Side-chain replacements in a minibinder against DNA-binding protein HU

The target is HU from Eubacteriales, a small protein that bends and compacts bacterial DNA. The binding site spans a largely nonpolar helical surface, a neighboring strand and adjoining loops, with several aspartates along its edges.

Target sequence: MTRSQLITKVANDTGMTSGEVEKVMDCIFGTIGDVLKGGDKVTIAGFGRFEMRERQTKNFTNPKTKVTSKLEPTAIPGFKASGRLKEKVAQ

Starting binder sequence: SRRLRRALRAVQELHDAGTFSDKDQAEVERAVNETGFGRLQELWGAAKTLIRQAQERGSPAAHELAMIILEIMISYLRALIKMHQ

Structure prediction before any mutation:
Amino acid sequence: MTRSQLITKVANDTGMTSGEVEKVMDCIFGTIGDVLKGGDKVTIAGFGRFEMRERQTKNFTNPKTKVTSKLEPTAIPGFKASGRLKEKVAQ
Amino acid sequence: SRRLRRALRAVQELHDAGTFSDKDQAEVERAVNETGFGRLQELWGAAKTLIRQAQERGSPAAHELAMIILEIMISYLRALIKMHQ
């Protein structure tokens, strides 16, 4: 399913125009990104939670100096599905 | 800020009631507009459209999407409150 097909399906299901759905969709995902950048979470009941997650850090040894340093943790966006969503897709 | 916290309470009440009463919608409208945050006003505009579609057409999809937008507004308001403490 493409982005355009998704917009059309949501427009038909909700009674909105495709242009309205596109604007709303962009606002939704833009807002999720802004909240995650600020270090908070987005919880959608029955669906899941968007949150920043930390990658596992590794030590780095500089091959020239032989000095080992701890690499800074990298935070990446993540998603945790709710139990309800997991059940829905398993059926 | 007081305006952000008022908006959060208004949106939370509308979401938790789930009936989208005219009184609750009017309170969200007023409180969101007083924040001056354009992103928040855009989200509310979308939610209003979907609430109308849910009420007029009996659309479960419009109702569900309206609830999702309210939840996103709640998350955004919490983030804004943290940033302005």

The 85-residue binder meets this site mainly with its third and fourth helices. Nothing here is measured: all structures and effects on binding are computed. Each design makes one replacement in the template, meaning the best design so far, and only an improvement is carried forward.

1. Problem: Would swapping the template for the Y76M design improve binding to HU? Solution: No, a setback is predicted. Tyr76, on binder helix 4, lies against target Thr31 and Val35, whereas methionine keeps only the Thr31 contact. A broad aromatic ring probably covers this stretch of target helix better than a thin, flexible chain.

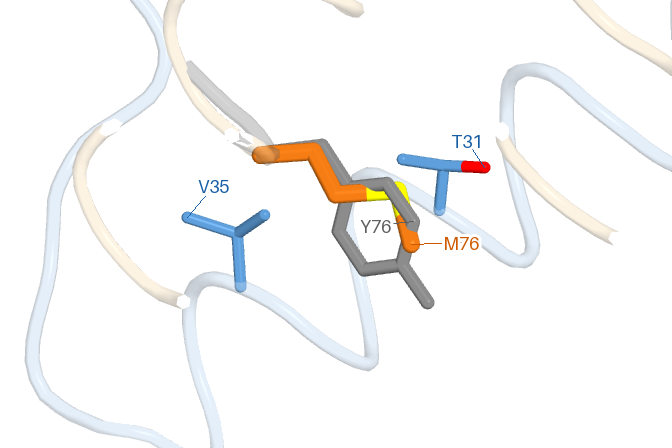
Y76M beside target Thr31 and Val35, with the old side chain in gray, the new one in orange and target residues in blue. Throughout, dashed lines are the polar contacts of just the one model drawn; some don't hold up in repeat predictions, and the text doesn't count them.

2. Problem: Evaluate how L65Y affects the binder compared with the template. Solution: It is predicted to underperform by a wide margin. Leu65, on binder helix 4, only grazes target Val10, Thr14 and Ile28. Tyrosine presses more closely on Val10 and Thr14, but binder Leu50 loses its contact with target Thr14, and binder Glu71 loses target Ile44. The larger ring may wedge the surfaces apart.

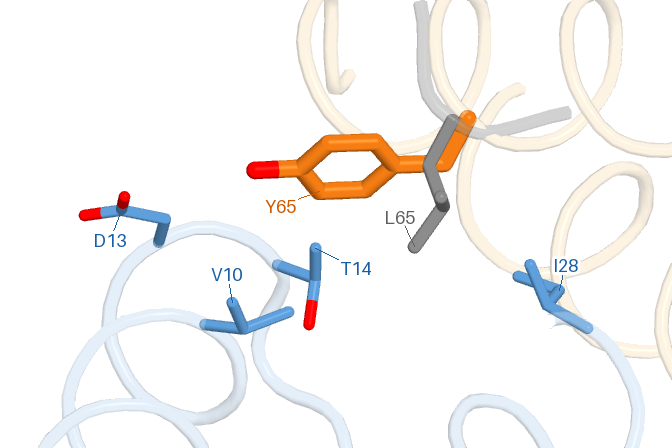
L65Y with target Val10, Asp13, Thr14 and Ile28.

3. Problem: Might the A79N design be expected to bind HU more poorly? Solution: Yes, poorer binding is expected. Ala79, on binder helix 4, rests on target Val35. Asparagine keeps that contact, reaches target Asp40 and hydrogen bonds to the backbone of target Gly38. These gains do not explain the setback, although stripping water from the amide may cost more than they return.

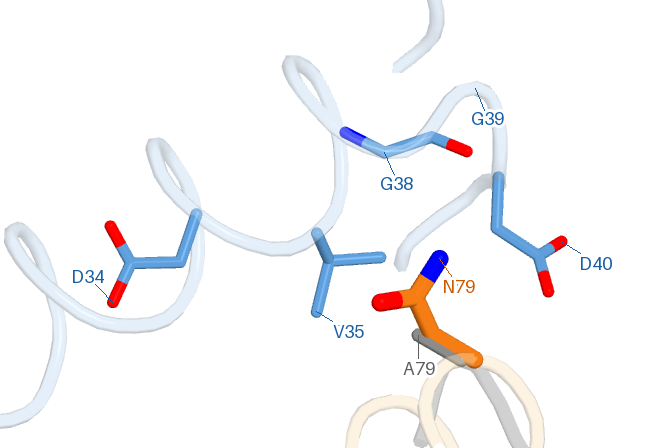
A79N with target Val35, Gly38 and Asp40.

4. Problem: Would exchanging the template for the A79H design give a better binder? Solution: Yes, an improvement is predicted. Where alanine meets only target Val35, histidine also lies against Gly38 and Asp40 in the target loop and hydrogen bonds to Asp40. Its ring offers a flat packing surface and a donor for the carboxylate, which may be why it suits this spot better than asparagine. A79H joins the template.

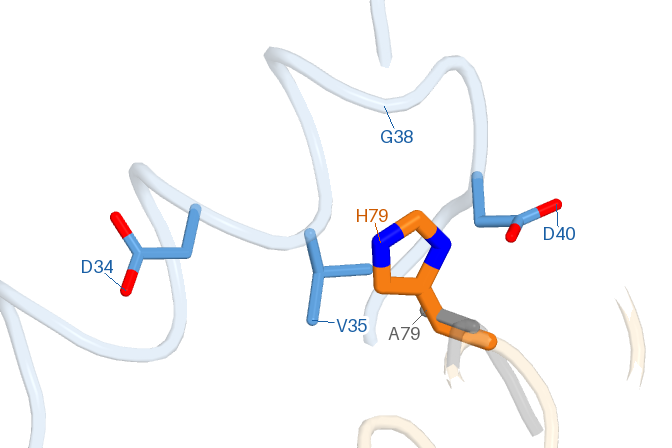
A79H with target Asp34, Val35, Gly38 and Asp40.

5. Problem: Assess K82R against the template. Solution: It is expected to outperform the template. Lys82, near the end of binder helix 4, contacts target Asp40 and forms a salt bridge with it. Arginine preserves this and adds a hydrogen bond to the backbone of target Gly38. Its broad guanidinium group seems able to serve the acid and the backbone together. K82R is carried forward.

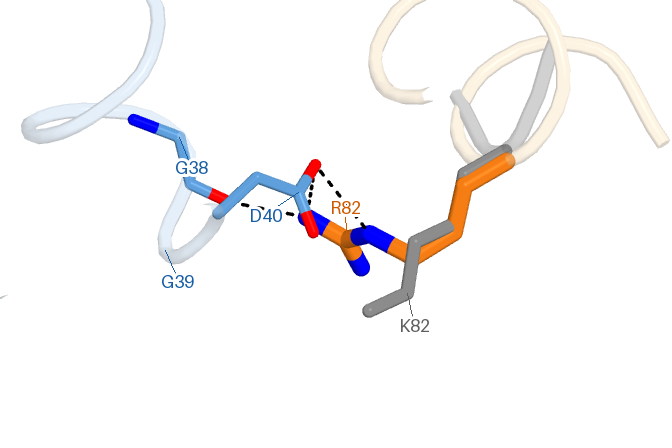
K82R with target Gly38, Gly39 and Asp40.

6. Problem: Should the E71L design be expected to bind more weakly? Solution: Yes, weaker binding is predicted. Glu71, on binder helix 4, touches target Ala45 and hydrogen bonds to its backbone. Leucine contacts target Ile44 and Ala45, but the hydrogen bond is gone. A greasy side chain may be a poor neighbor for the polar backbone at the end of this strand.

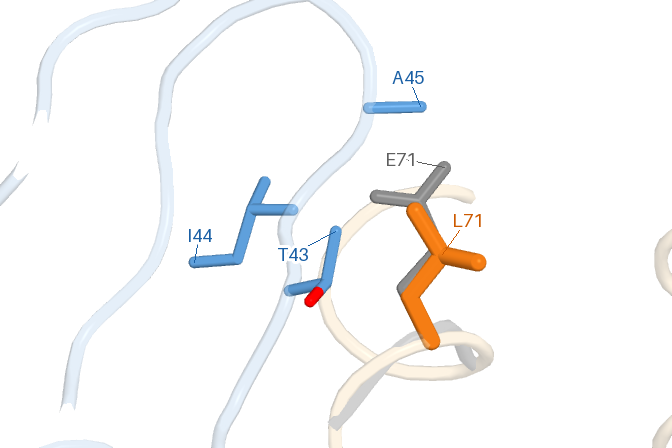
E71L with target Thr43, Ile44 and Ala45.

7. Problem: Would adopting I68T improve on the template? Solution: No, the prediction is a lateral change. At this position on binder helix 4, isoleucine and threonine both sit against target Ile44, so the smaller branched side chain appears sufficient. Binder Arg82 loses its hydrogen bond to the backbone of target Gly38 without evident cost, a caution against crediting arginine's advantage to that bond alone. The template keeps Ile68.

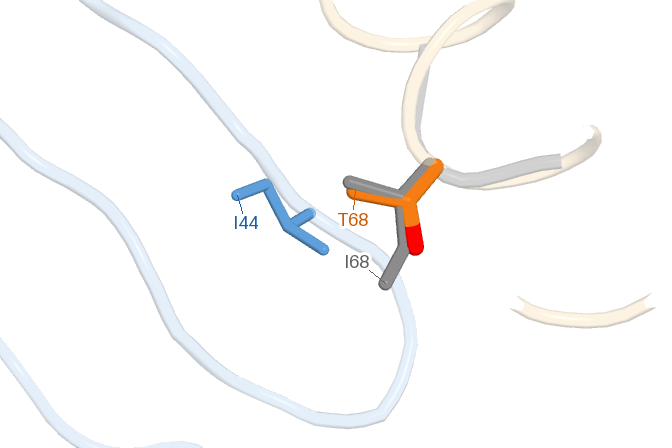
I68T with target Ile44.

8. Problem: Evaluate the effect of R57L relative to the template. Solution: It is predicted to roughly match the template. Arg57, at the end of binder helix 3, leans on target Gly15, while leucine only brushes target Thr14 and Gly15. The arginine has no salt bridge with HU to lose, and its peripheral contact probably contributes little. Arg57 stays.

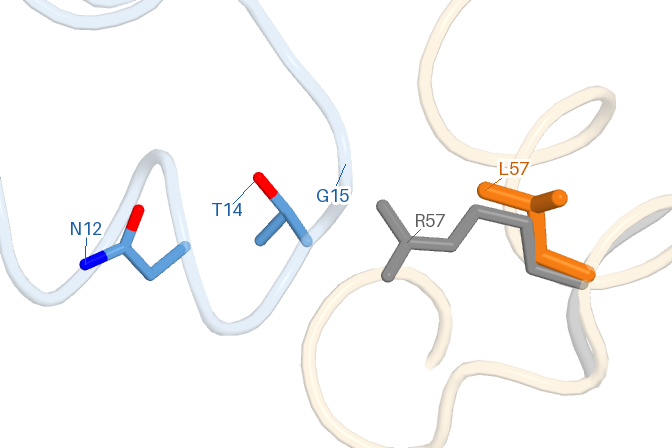
R57L with target Asn12, Thr14 and Gly15.

9. Problem: Might the L43E design hold HU less well? Solution: Yes, poorer binding is expected. Leu43, on binder helix 3, covers target Cys27 and Thr31, and glutamate trades that packing for a hydrogen bond to Thr31. Binder Ile69 and Ile72 gain contacts with target Val24 and Ile32, respectively, but binder Arg39 and Leu50 lose their packing against target Thr31 and Thr14. A charge is probably costly on this weakly polar patch.

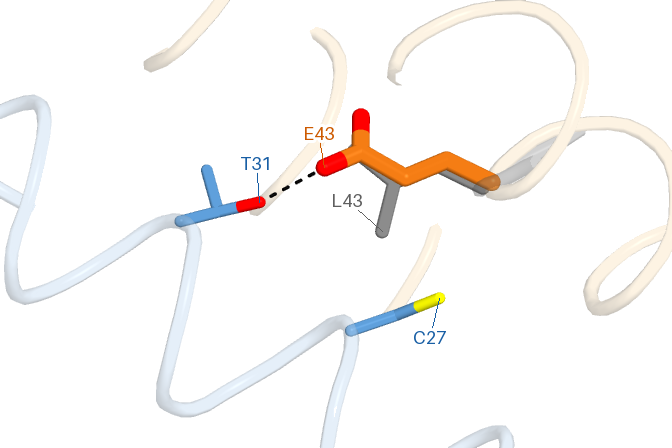
L43E with target Cys27 and Thr31.

10. Problem: Would swapping the template for the R57Y design strengthen binding? Solution: No, the computed result is a sideways move. Tyrosine gives up the contact that binder Arg57 makes with target Gly15 and finds no lasting partner on HU. Together with the leucine result, this suggests that the position matters little to the interface. The template is unchanged.

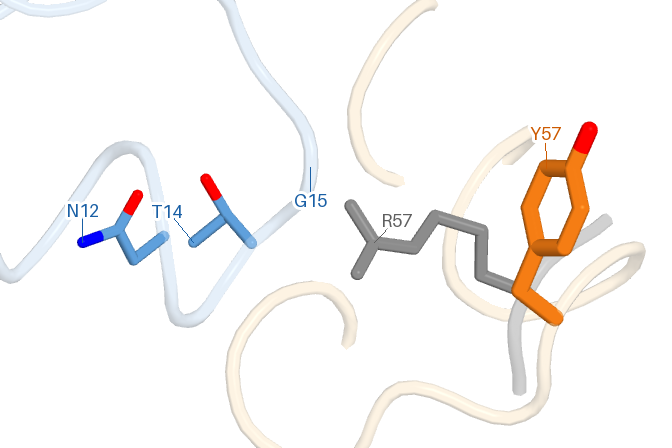
R57Y with target Asn12, Thr14 and Gly15.

11. Problem: Judge how L43V compares with the template. Solution: It is expected to underperform. Valine still touches target Cys27 but, unlike leucine, falls short of target Thr31. Binder Gln53 picks up target Met16, while binder Arg39 and Leu50 again lose their packing against target Thr31 and Thr14. Nonpolar character alone seems insufficient here without leucine's reach.

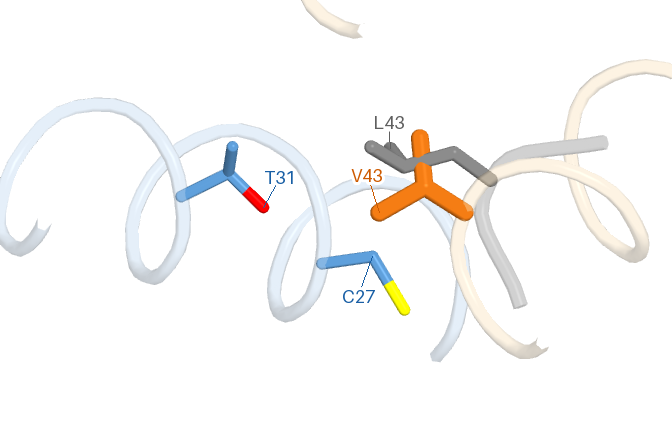
L43V with target Cys27 and Thr31.

12. Problem: Might the I72S design be expected to bind more poorly? Solution: Yes, far poorer binding is expected. Ile72, on binder helix 4, nestles against target Ile28 and Thr31 in the middle of the site. With serine, the binder cannot be placed reliably on HU, so no new contacts can be described. A small polar group probably leaves the hydrophobic center unfilled.

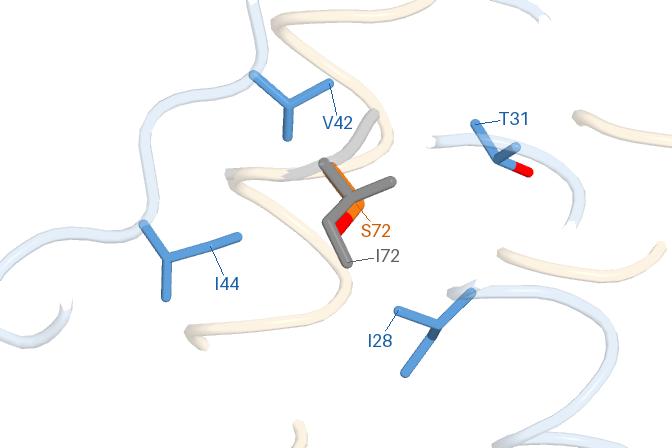
I72S with target Ile28, Thr31, Val42 and Ile44.

13. Problem: Would the I72R design be an improvement on the template? Solution: No, a large setback is predicted. Isoleucine's fit against target Ile28 and Thr31 again gives way to a complex too uncertain to interpret. Arginine has plenty of bulk, but it would presumably have to bury a charge. Both replacements point to a need for a well-fitted nonpolar side chain.

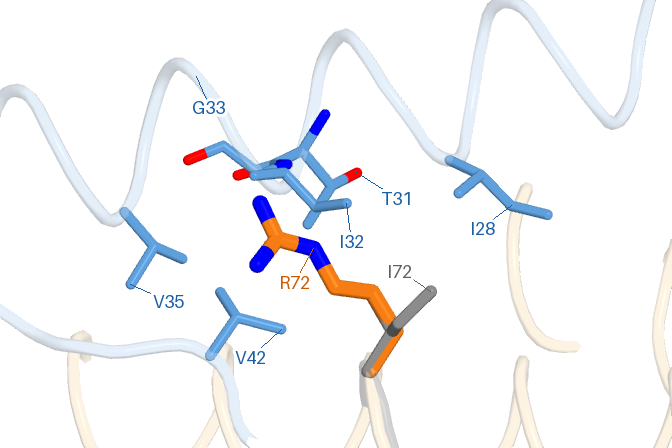
I72R, overlaid on the template's pose, with target Ile28, Thr31, Ile32, Val35 and Val42.

14. Problem: Evaluate how Y76W affects the binder. Solution: It is expected to perform about as well as the template. Tryptophan retains tyrosine's contacts with target Thr31 and Val35 and extends to Asp34. Binder Glu42, Ile69 and Ile72 gain target Cys27, Val24 and Ile32, respectively. However, binder Arg39 loses its hydrogen bond to target Thr31, and binder His79 its packing against target Asp40. The changes may cancel, with either aromatic ring supplying coverage that methionine lacks. Tyr76 stays in the template.

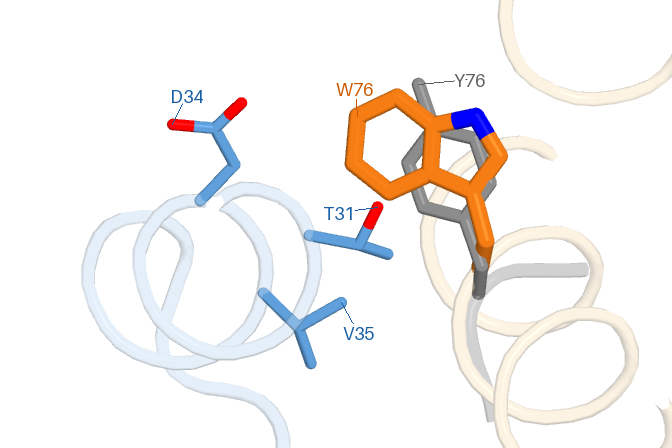
Y76W with target Thr31, Asp34 and Val35.

15. Problem: Should poorer binding be expected from the A46H design? Solution: No, it is predicted to bind better. Ala46, on binder helix 3, reaches only target Val24. Histidine spreads across target Lys23, Val24 and Cys27, and binder Glu42 also comes to rest on Cys27. No new hydrogen bond appears, so the benefit probably comes from filling space that alanine leaves open. A46H joins the template.

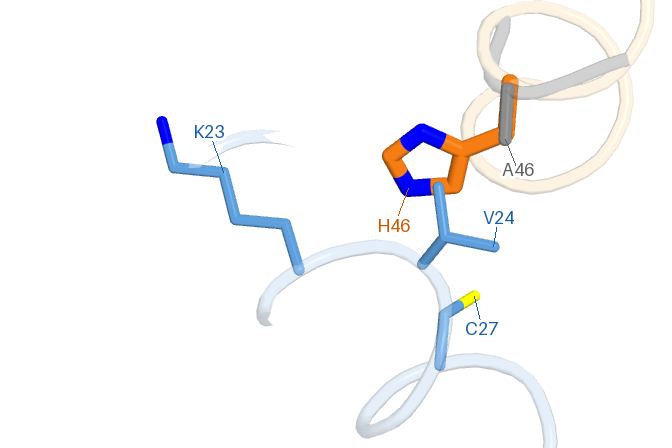
A46H with target Lys23, Val24 and Cys27.

16. Problem: Would trading the template for the E71I design improve binding? Solution: No, it is a predicted setback. In this template, binder Glu71 contacts target Ile44 and Ala45 and hydrogen bonds to the Ala45 backbone. Isoleucine holds only Ile44, although binder Ile72 gains target Ile32. As with leucine, a bulky nonpolar group seems ill suited to this edge of the site.

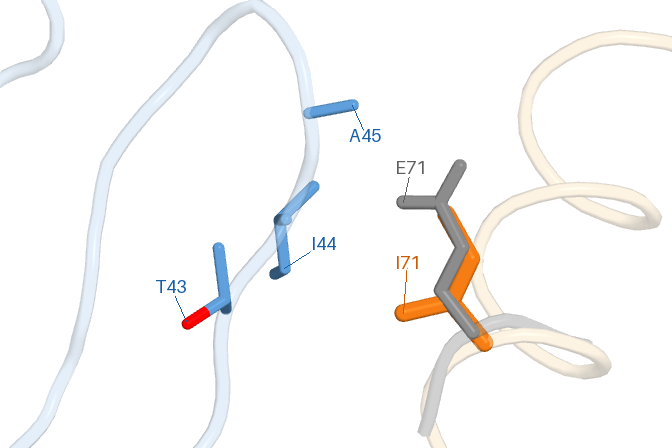
E71I with target Thr43, Ile44 and Ala45.

17. Problem: Weigh E71S against the template. Solution: The two are predicted to be about equal. Serine only skims target Thr43, Ile44 and Ala45 and lacks glutamate's hydrogen bond to the Ala45 backbone. Losing that bond is therefore unlikely to be the whole reason leucine and isoleucine fare worse. A polar side chain may simply leave the nearby backbone better hydrated. The template keeps Glu71.

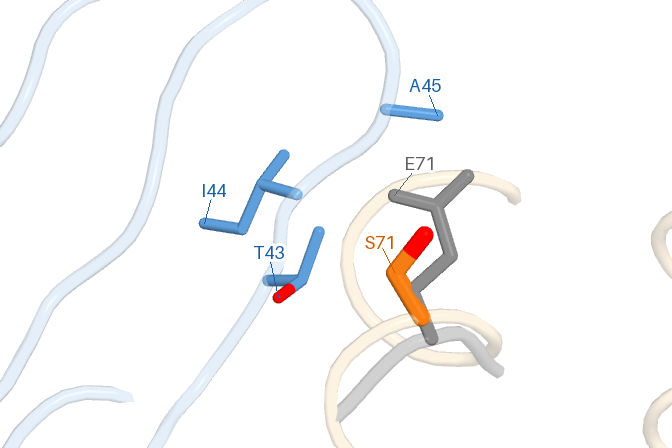
E71S with target Thr43, Ile44 and Ala45.

18. Problem: Might the L65Q design bind HU more weakly? Solution: Yes, much weaker binding is expected. Binder Leu65 makes only light contact with target Val10, Thr14, Val24 and Ile28, yet with glutamine no dependable arrangement of the complex emerges. Glutamine is close to leucine in size, so its polar amide is the likely liability in these mostly nonpolar surroundings. Leucine may also help hold the binder's own helices in place.

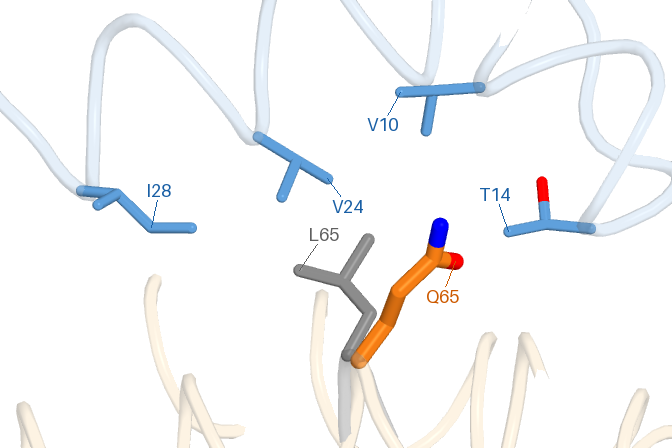
L65Q, overlaid on the template's pose, with target Val10, Thr14, Val24 and Ile28.

The best design overall is A46H+A79H+K82R. It is predicted to bind far better than the starting design, and its interface is modelled with confidence.

Final binder sequence: SRRLRRALRAVQELHDAGTFSDKDQAEVERAVNETGFGRLQELWGHAKTLIRQAQERGSPAAHELAMIILEIMISYLRHLIRMHQ

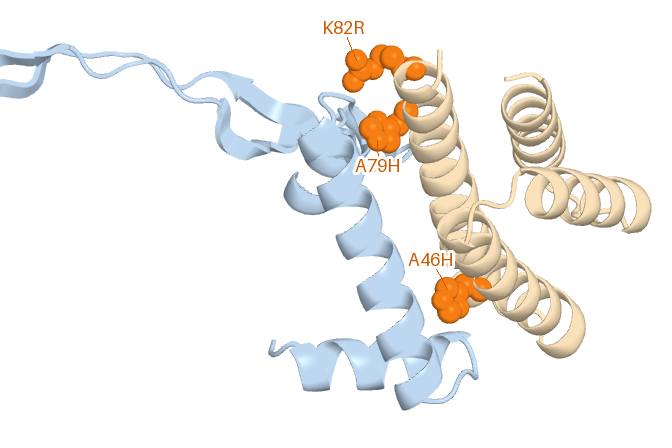
The whole final complex, with HU in pale blue, the binder in pale orange and the side chains of A46H+A79H+K82R as orange spheres.

The predictions favor a binder with a closely fitted nonpolar center. Binder Ile72, against target Ile28 and Thr31, and binder Leu65, despite its light contacts, are the most sensitive positions tried. Around them, the preferred side chains are leucine at binder position 43 over target Cys27, an aromatic ring at 76 over target Thr31 and Val35, and histidine at 46 across target Lys23, Val24 and Cys27.

At the acidic edge, the predictions favor hydrogen bond donors and positive charge, with binder His79 and Arg82 both engaging target Asp40. Binder Arg39 likewise pairs with target Asp34, though no replacement tests it. Binder position 71 does best with a polar residue, either glutamate or serine, while 57 and 68 tolerate the replacements tried.

The binder changes predicted to be worth avoiding are small polar or charged residues at 72, tyrosine or glutamine at 65, an acidic or shorter side chain at 43, bulky aliphatic residues at 71, methionine at 76 and asparagine at 79. An added contact appears to help only when its chemistry suits the site and the neighboring packing survives.